# Substitutions in a nanobody against ClpS

A methionine sits where a loop runs into a helix on the ATP-dependent Clp protease adapter protein ClpS from Verrucomicrobiota, offering a flexible, greasy side chain to a binder. A nanobody against this site was varied by a script, and each mutant was compared with the best design so far, the baseline. All structures and effects here came from a structure prediction model rather than measurement, and real binding may differ.

Target sequence: MAFDNASSTLSSPLLEEKTELDEQLGTPWKVIVLNDPVNLMNYVVMVFKKVFGYNDTKATKHMMEVHEQGKSVLWVGEREQAENYAYQLQRWRLQTILEKDD

Starting nanobody, numbered sequentially along the chain: EVQLVESGGGVVQPGGSLRLSCAASGSTFSIVAMAWYRQAPGKQRELVALIVRNGDTDSADSVKGRFTISRVNAKDTVYLQMNSLRPEDTALYYCYMFVNRGGRFVSYWGQGTLVTVSS

Predicted structure:
């Protein structure tokens, strides 16, 4: 019964993208894993090795940091790669955050 | 319950050497790693060196080439050989054991042994 869709304004030209490059800022990004008491130790080690290619010693060091400090910085670098690593860790169900390294 | 008994700390001149040792007793768990941490006055505690079950080791960049962690097979004893000591190595050194207890992470700490490097 009702026509609610009044034709109205011409469309906004702001369909645009938020494709911004932050590289000029040069600030590195930290990929951080948080403690999750549900995950088993062997699973977490396997994930660190698969995502970052870490050996047993380095993966164990990060697990010790997660246990003792509640979190560990697994990787530091450019934003796009940090986002990729965070996505991979989240697919493996690890609690993951990104922080800009001020 | 696990107890870690440290020894070997003391006062030494720059360029000198010390060997720390740590004996674990009461362990009934699968050991993942043993390590040494240190804490200098006013600083955060930092990992110095670790040794994992298969004998592989790693150490902090600040001590690489000077400190060596090792373990005696058949005993839960770990050593830290410290060579070419510098004043900035002055700290309380803690033995650390990281174990898998039923799939959970569990850690044990010694009470620390003091290392002082001064002229």

That methionine, target M41, initially lay against binder V32 in CDR1 and N100 and F105 in CDR3 (the CDRs being the three variable loops). A nearby target helix presented T57, T60 and K61 to CDR2, and M63, M64, H67 and E68 to CDR3. Binder framework residues Y37, L47 and W109 also leaned on this helix.

## F98N/V106L

F98N/V106L, both in CDR3, was expected to reduce affinity sharply. Binder F98 had rested against target M63, M64 and H67, whereas binder V106 only grazed that histidine. The mutant could not be placed reliably and was dropped. Replacing an aromatic ring with a small polar amide probably removed useful hydrophobic packing, although the substitutions were not tested separately.

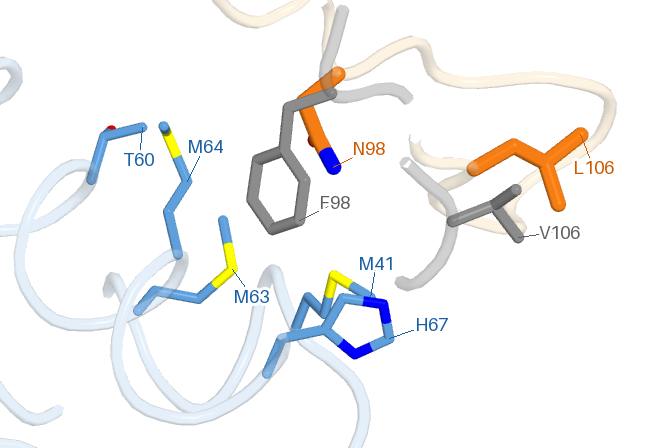
F98N/V106L with target M41, T60, M63, M64 and H67, showing old side chains in gray, new ones in orange and target residues in blue. In every panel, a dashed line is a polar contact in that particular model; the text counts only contacts that most of the models share.

## T57S/G103P

With T57S/G103P, expected affinity was essentially unchanged. Binder position 57, in CDR2, skimmed target T57 before and after. In CDR3, G103 had brushed target L40 and M41, and proline reached only L40. Binder L50 traded target T57 for T60. These small shifts left the starting design as the baseline.

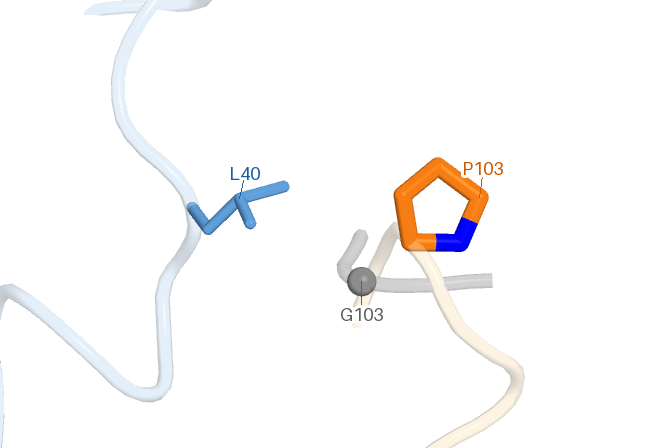
G103P beside target L40.

## L50Q/Y96W

A large reduction in affinity was expected for L50Q/Y96W. Binder L50 in CDR2 had lain against target T57 and K61, while Y96 in CDR3 met target M64 and hydrogen-bonded to E68. No dependable binding arrangement emerged, and the baseline stayed. Glutamine added polarity, and tryptophan added bulk while removing a hydroxyl; either could have been responsible.

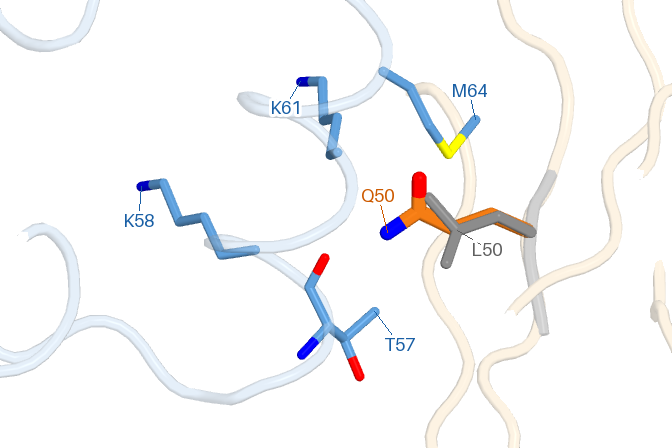
L50Q, overlaid on the earlier design's pose, with target T57, K58, K61 and M64.

## V32Y/N54D

V32Y/N54D was expected to reduce affinity and was set aside. The tyrosine in CDR1 kept valine's contact with target M41 and also reached T60. In CDR2, aspartate put a negative charge near target D56, which asparagine had merely brushed, so repulsion plausibly contributed. Binder F105 also left target M63, and binder S107 lost its hydrogen bond to target H67.

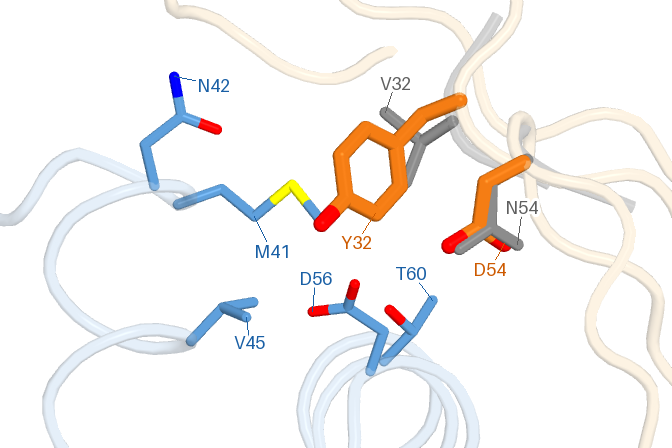
V32Y/N54D with target M41, N42, V45, D56 and T60.

## L50R/F98M

For L50R/F98M, expected affinity fell steeply, and the baseline held. Binder L50 had covered target T57 and K61, and binder F98 target M63, M64 and H67, but the mutant's placement was uncertain. Arginine may have been repelled by target K61, and flexible methionine may have been a poor replacement for a flat ring.

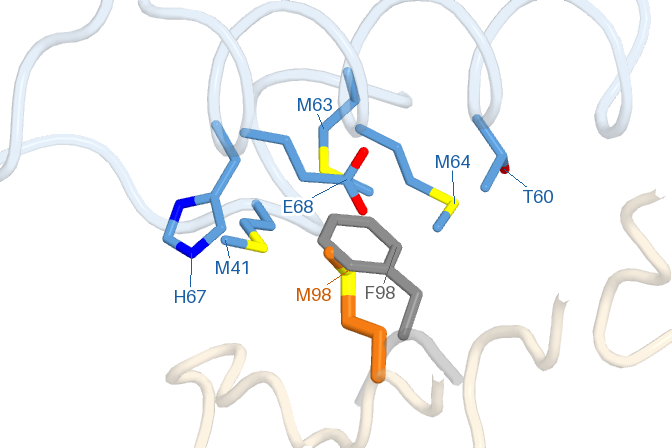
F98M among target M41, T60, M63, M64, H67 and E68.

## F29S/V32I

The CDR1 pair F29S/V32I was expected to leave affinity about the same. Binder position 29 had no lasting target contact in either form, and isoleucine met target M41 as valine had. The extra methylene found no new partner, and neither substitution was kept.

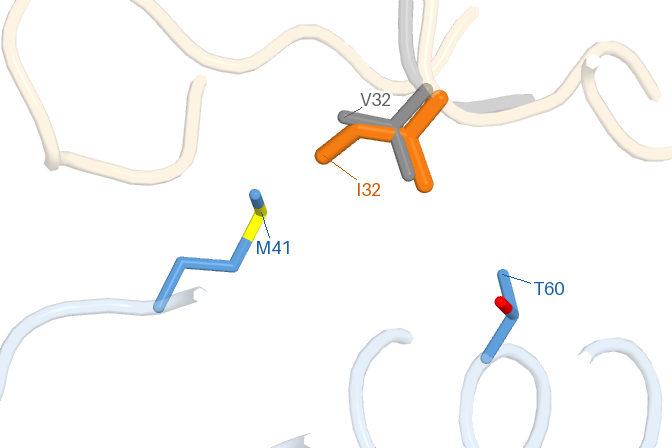
V32I next to target M41 and T60.

## V99I/N100D

V99I/N100D, in CDR3, was expected to enhance affinity and became the baseline. Neither new residue touched the target consistently, although binder N100 had contacted target M41. The gain appeared further along the loop, where binder R104 formed a hydrogen bond to the backbone of target P37. A change in loop shape was a possible cause, but direct contacts did not explain the result or single out either substitution.

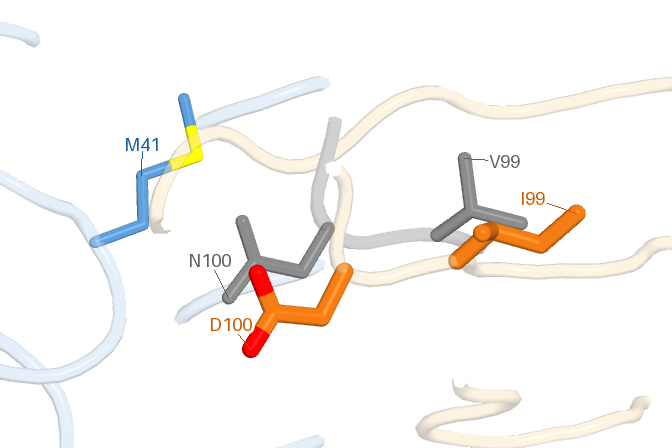
V99I/N100D with target M41.

## Y96W/V106N

Affinity was expected to drop greatly with Y96W/V106N, which was discarded. Binder Y96 had engaged target M64 and E68, binder V106 had only skirted target H67, and the mutant had no trustworthy placement. This second setback involving Y96W suggested that the larger ring fitted poorly, though it again had a companion substitution.

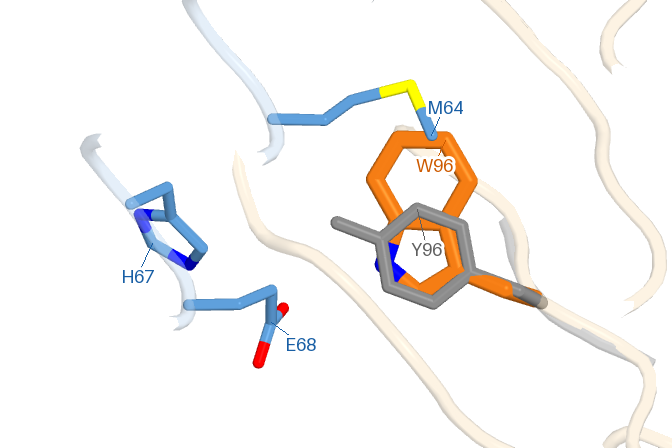
Y96W, superimposed on the earlier design's pose, with target M64, H67 and E68.

## V52A/F105W

Reduced affinity was expected for V52A/F105W, so it was not adopted. Shortening binder V52 in CDR2 kept target T57 but lost T60. Tryptophan retained the baseline phenylalanine's contacts with target M41, V45 and M63 and added N42, while binder D58 gained a salt bridge to target K61. However, binder L50 left target T57, binder F98 left target M63, and a backbone hydrogen bond between binder G103 and target M41 disappeared. The gains apparently did not cover the losses.

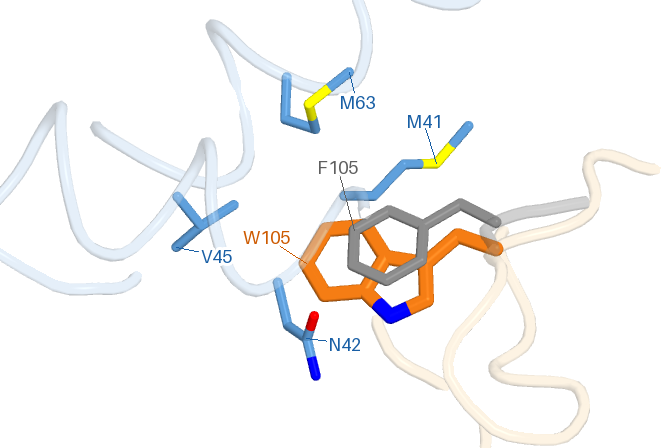
F105W with target M41, N42, V45 and M63.

## A33T/Y96E

A33T/Y96E was expected to reduce affinity severely. Binder A33 in CDR1 had lightly touched target T60 and M64, so threonine may have crowded them. Glutamate replaced the tyrosine that hydrogen-bonded to target E68, potentially setting two negative charges together. Without a reliable complex, both explanations remained guesses, and the baseline was unchanged.

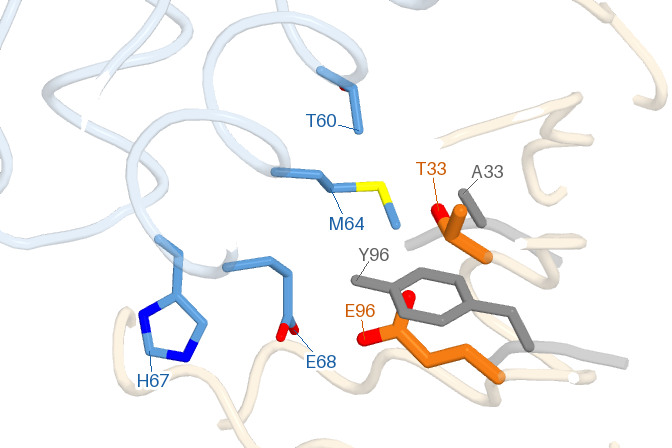
A33T/Y96E near target T60, M64, H67 and E68.

## L50Q/V106R

L50Q/V106R brought a large expected loss of affinity and was rejected. Binder V106 had been marginal at target H67, whereas binder L50 sat against target T57 and K61. As with the earlier replacements of L50, no convincing complex formed. Leucine plausibly suited the threonine's methyl group and the lysine's hydrocarbon stem, although it was never changed alone.

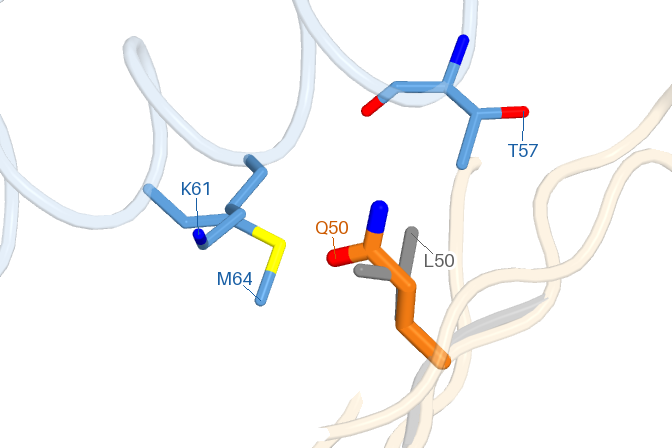
L50Q, placed on the earlier design's pose, with target T57, K61 and M64.

## F98W/V106T

The mutant F98W/V106T was expected to have much lower affinity and was not retained. Tryptophan kept target M63 but exchanged M64 and H67 for M41, V45 and T60, and threonine made no stable contact. Binder G103 and R104 lost their hydrogen bonds to the target backbone, and binder F105 left target M63. Binder L50 reached target M64 and binder W109 hydrogen-bonded to target E68, but the bigger ring seemed to have unsettled CDR3.

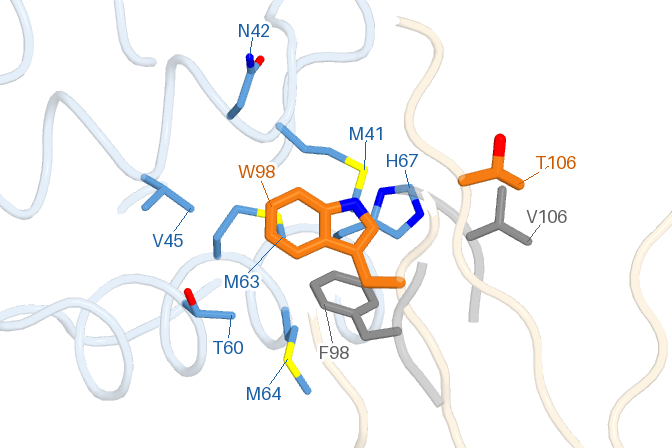
F98W/V106T with target M41, N42, V45, T60, M63, M64 and H67.

## D56E/F105L

D56E/F105L was expected to reduce affinity markedly, leaving the baseline in place. Binder D56 in CDR2 had just reached target T57, and the longer glutamate approached the like charge of target D56. Leucine kept target M41 and M63 but lost V45, while binder G103 and R104 again lost their hydrogen bonds. Both repulsion and a looser CDR3 may have mattered.

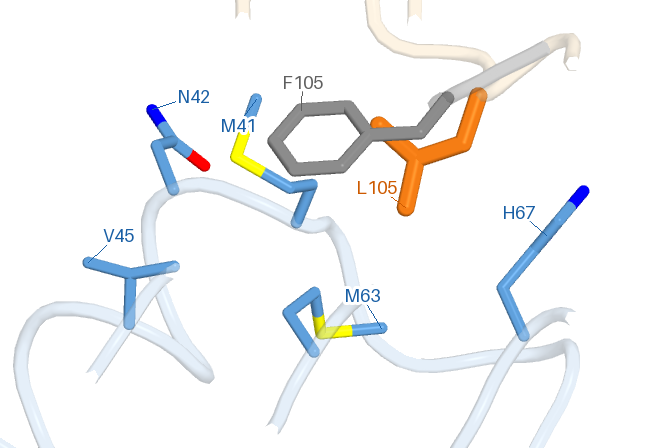
F105L beside target M41, N42, V45, M63 and H67.

## V52N/G103N

Expected affinity was far lower for V52N/G103N, which went no further. At binder position 52, a hydrogen bond to target T57 replaced packing against T57 and T60. Binder position 103 lost its backbone bond to target M41, and binder R104 its bond to target P37. The new polar contact seemed poor compensation.

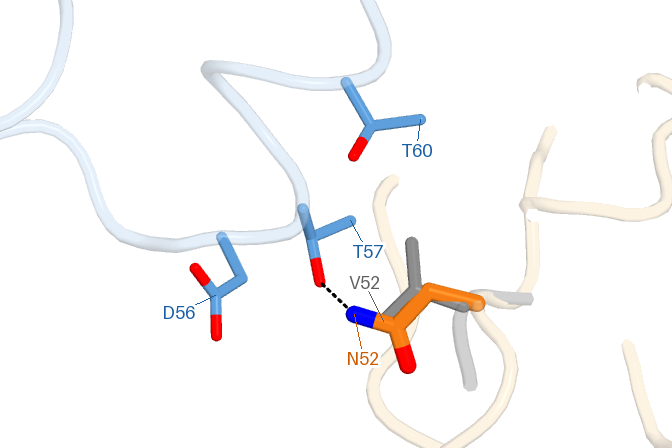
V52N with target D56, T57 and T60.

## F98Y/V106Q

F98Y/V106Q was expected to reduce affinity greatly and was dropped. Tyrosine met target M41 and M63 but abandoned M64 and H67, and glutamine lost valine's faint touch on H67. Binder L50 gained target M64, yet binder F105 left target M63 and the bonds from binder G103 and R104 broke. The resemblance to F98W suggested little room for even a hydroxyl, although binder V106 changed in both mutants.

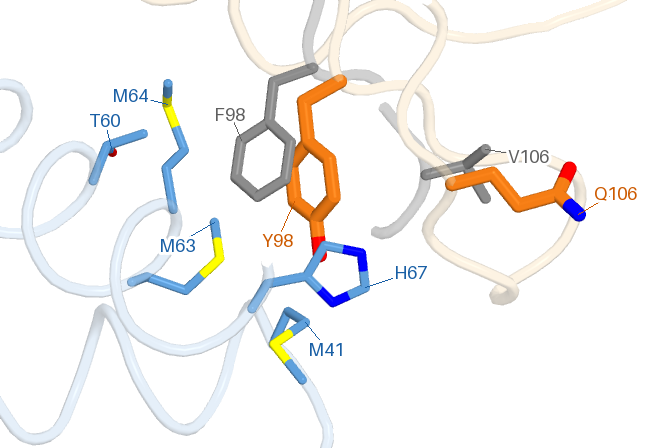
F98Y/V106Q among target M41, T60, M63, M64 and H67.

## Y96R/R104K

A steep fall in affinity was expected from Y96R/R104K, and the baseline remained. Binder Y96 had contacted target M64 and E68, and binder R104 had lain along target L40 while bonding to the P37 backbone. Arginine might in principle have paired with target E68, and lysine preserved a positive charge, but the mutant could not be positioned with confidence, so the cause stayed unclear.

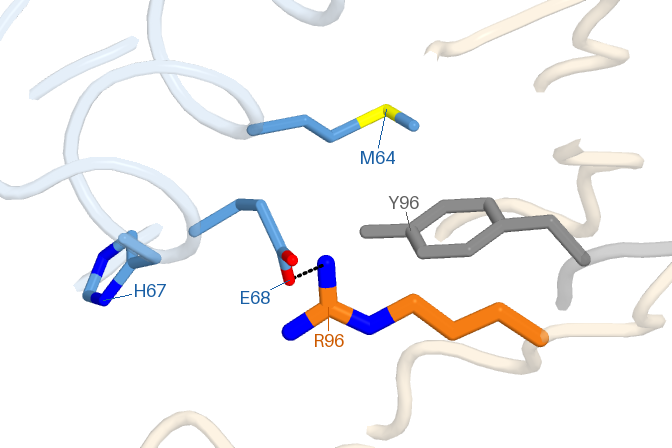
Y96R near target M64, H67 and E68.

## Y96V/F105R

Y96V/F105R was expected to enhance affinity and was carried forward as the baseline. Valine gave up tyrosine's contacts with target M64 and E68. Arginine left target V45 and M63, kept M41, and stretched along N39 and L40, hydrogen-bonding to N35 and the backbones of D36 and N39. Its guanidinium group, a good donor to carbonyl oxygens, probably suited this loop.

Binder L47 and L50 now reached target M64, and binder N54 hydrogen-bonded to target D56. Binder F98 left target M63, and the bonds from binder G103 and R104 vanished. Those bonds and the tyrosine were therefore dispensable in this setting, though neither substitution could be credited alone.

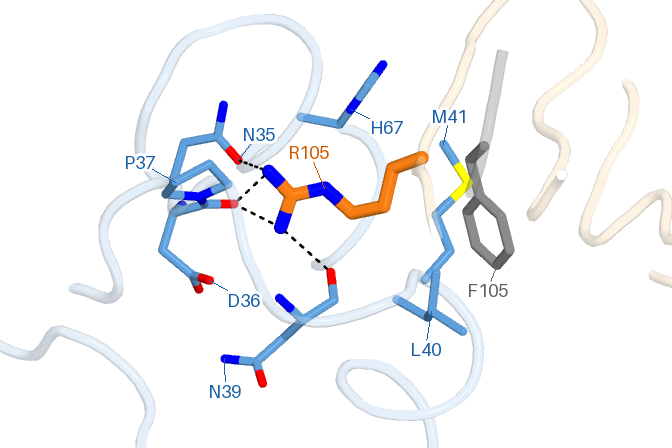
F105R with target N35, D36, P37, N39, L40, M41 and H67.

## S30G/N54S

Enhanced affinity was expected for S30G/N54S, making it the baseline. Binder position 30 in CDR1 had no regular target contact before or after. Serine merely brushed target D56, giving up asparagine's hydrogen bond, while binder R105 gained contact with target P37. These changes did not clearly explain the improvement.

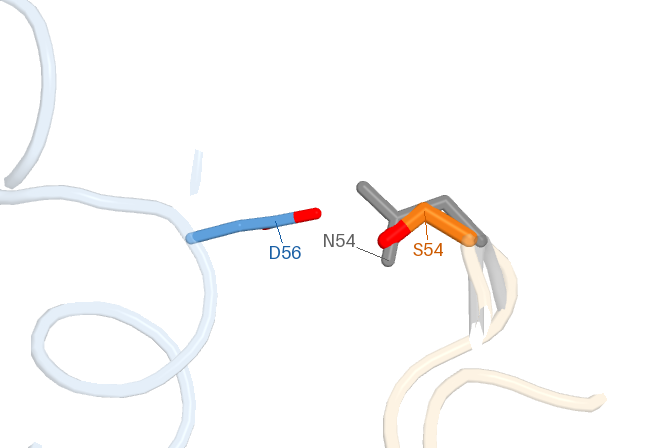
N54S beside target D56.

## I99V/D100R

I99V/D100R was expected to reduce affinity drastically and was rejected. Binder I99 only grazed target M41, but binder D100 by now nestled against target L40 and M41, hydrogen-bonding to the backbones of M41 and N42 and to the N42 side chain. The mutant had no reliable placement. Exposed backbone NH groups at the start of a helix welcome a carboxylate, so losing aspartate was the likelier cause.

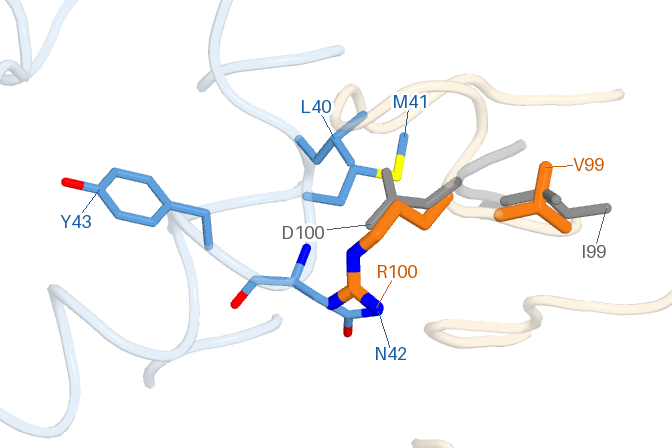
I99V/D100R, overlaid on the earlier design's pose, with target L40, M41, N42 and Y43.

## The resulting design and what ClpS favored

The best design carried S30G/N54S/Y96V/V99I/N100D/F105R. Its interface was confidently modelled, and its expected affinity was far above that of the start.

Final sequence: EVQLVESGGGVVQPGGSLRLSCAASGSTFGIVAMAWYRQAPGKQRELVALIVRSGDTDSADSVKGRFTISRVNAKDTVYLQMNSLRPEDTALYYCVMFIDRGGRRVSYWGQGTLVTVSS

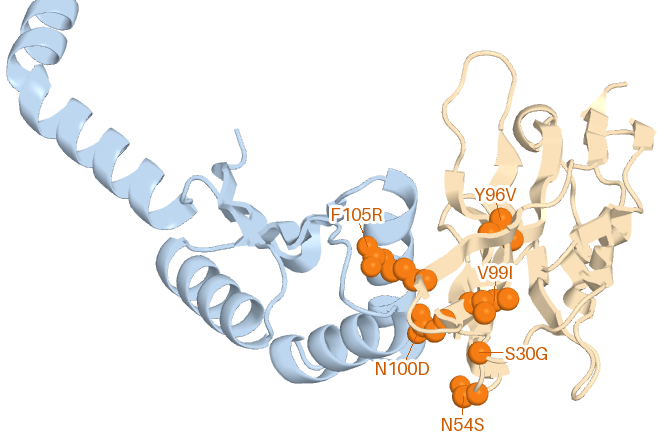
The whole final complex, with the target pale blue, the binder pale orange and side chains that differ from the start as orange spheres.

Along the target helix from T57 to E68, the predictions favored hydrophobic binder residues: Y37, L47, L50, V52 and especially phenylalanine at 98, which finally touched target M41, M64, H67 and E68. Target E68 took polar partners, namely a salt bridge from binder R45 and hydrogen bonds from binder S107 and W109. Around target M41, the predictions favored valine or isoleucine at binder position 32, aspartate at 100 to accept hydrogen bonds from the start of the helix, and arginine at 105, accompanied by valine at 96, to donate them to the preceding target loop.

They disfavored polar replacements for binder L50, smaller or polar ones for V52, every tested replacement for F98, tryptophan or a charge at 96, arginine at 100, and acidic side chains close to target D56. Because substitutions always came in pairs, each of these predicted preferences remained an inference.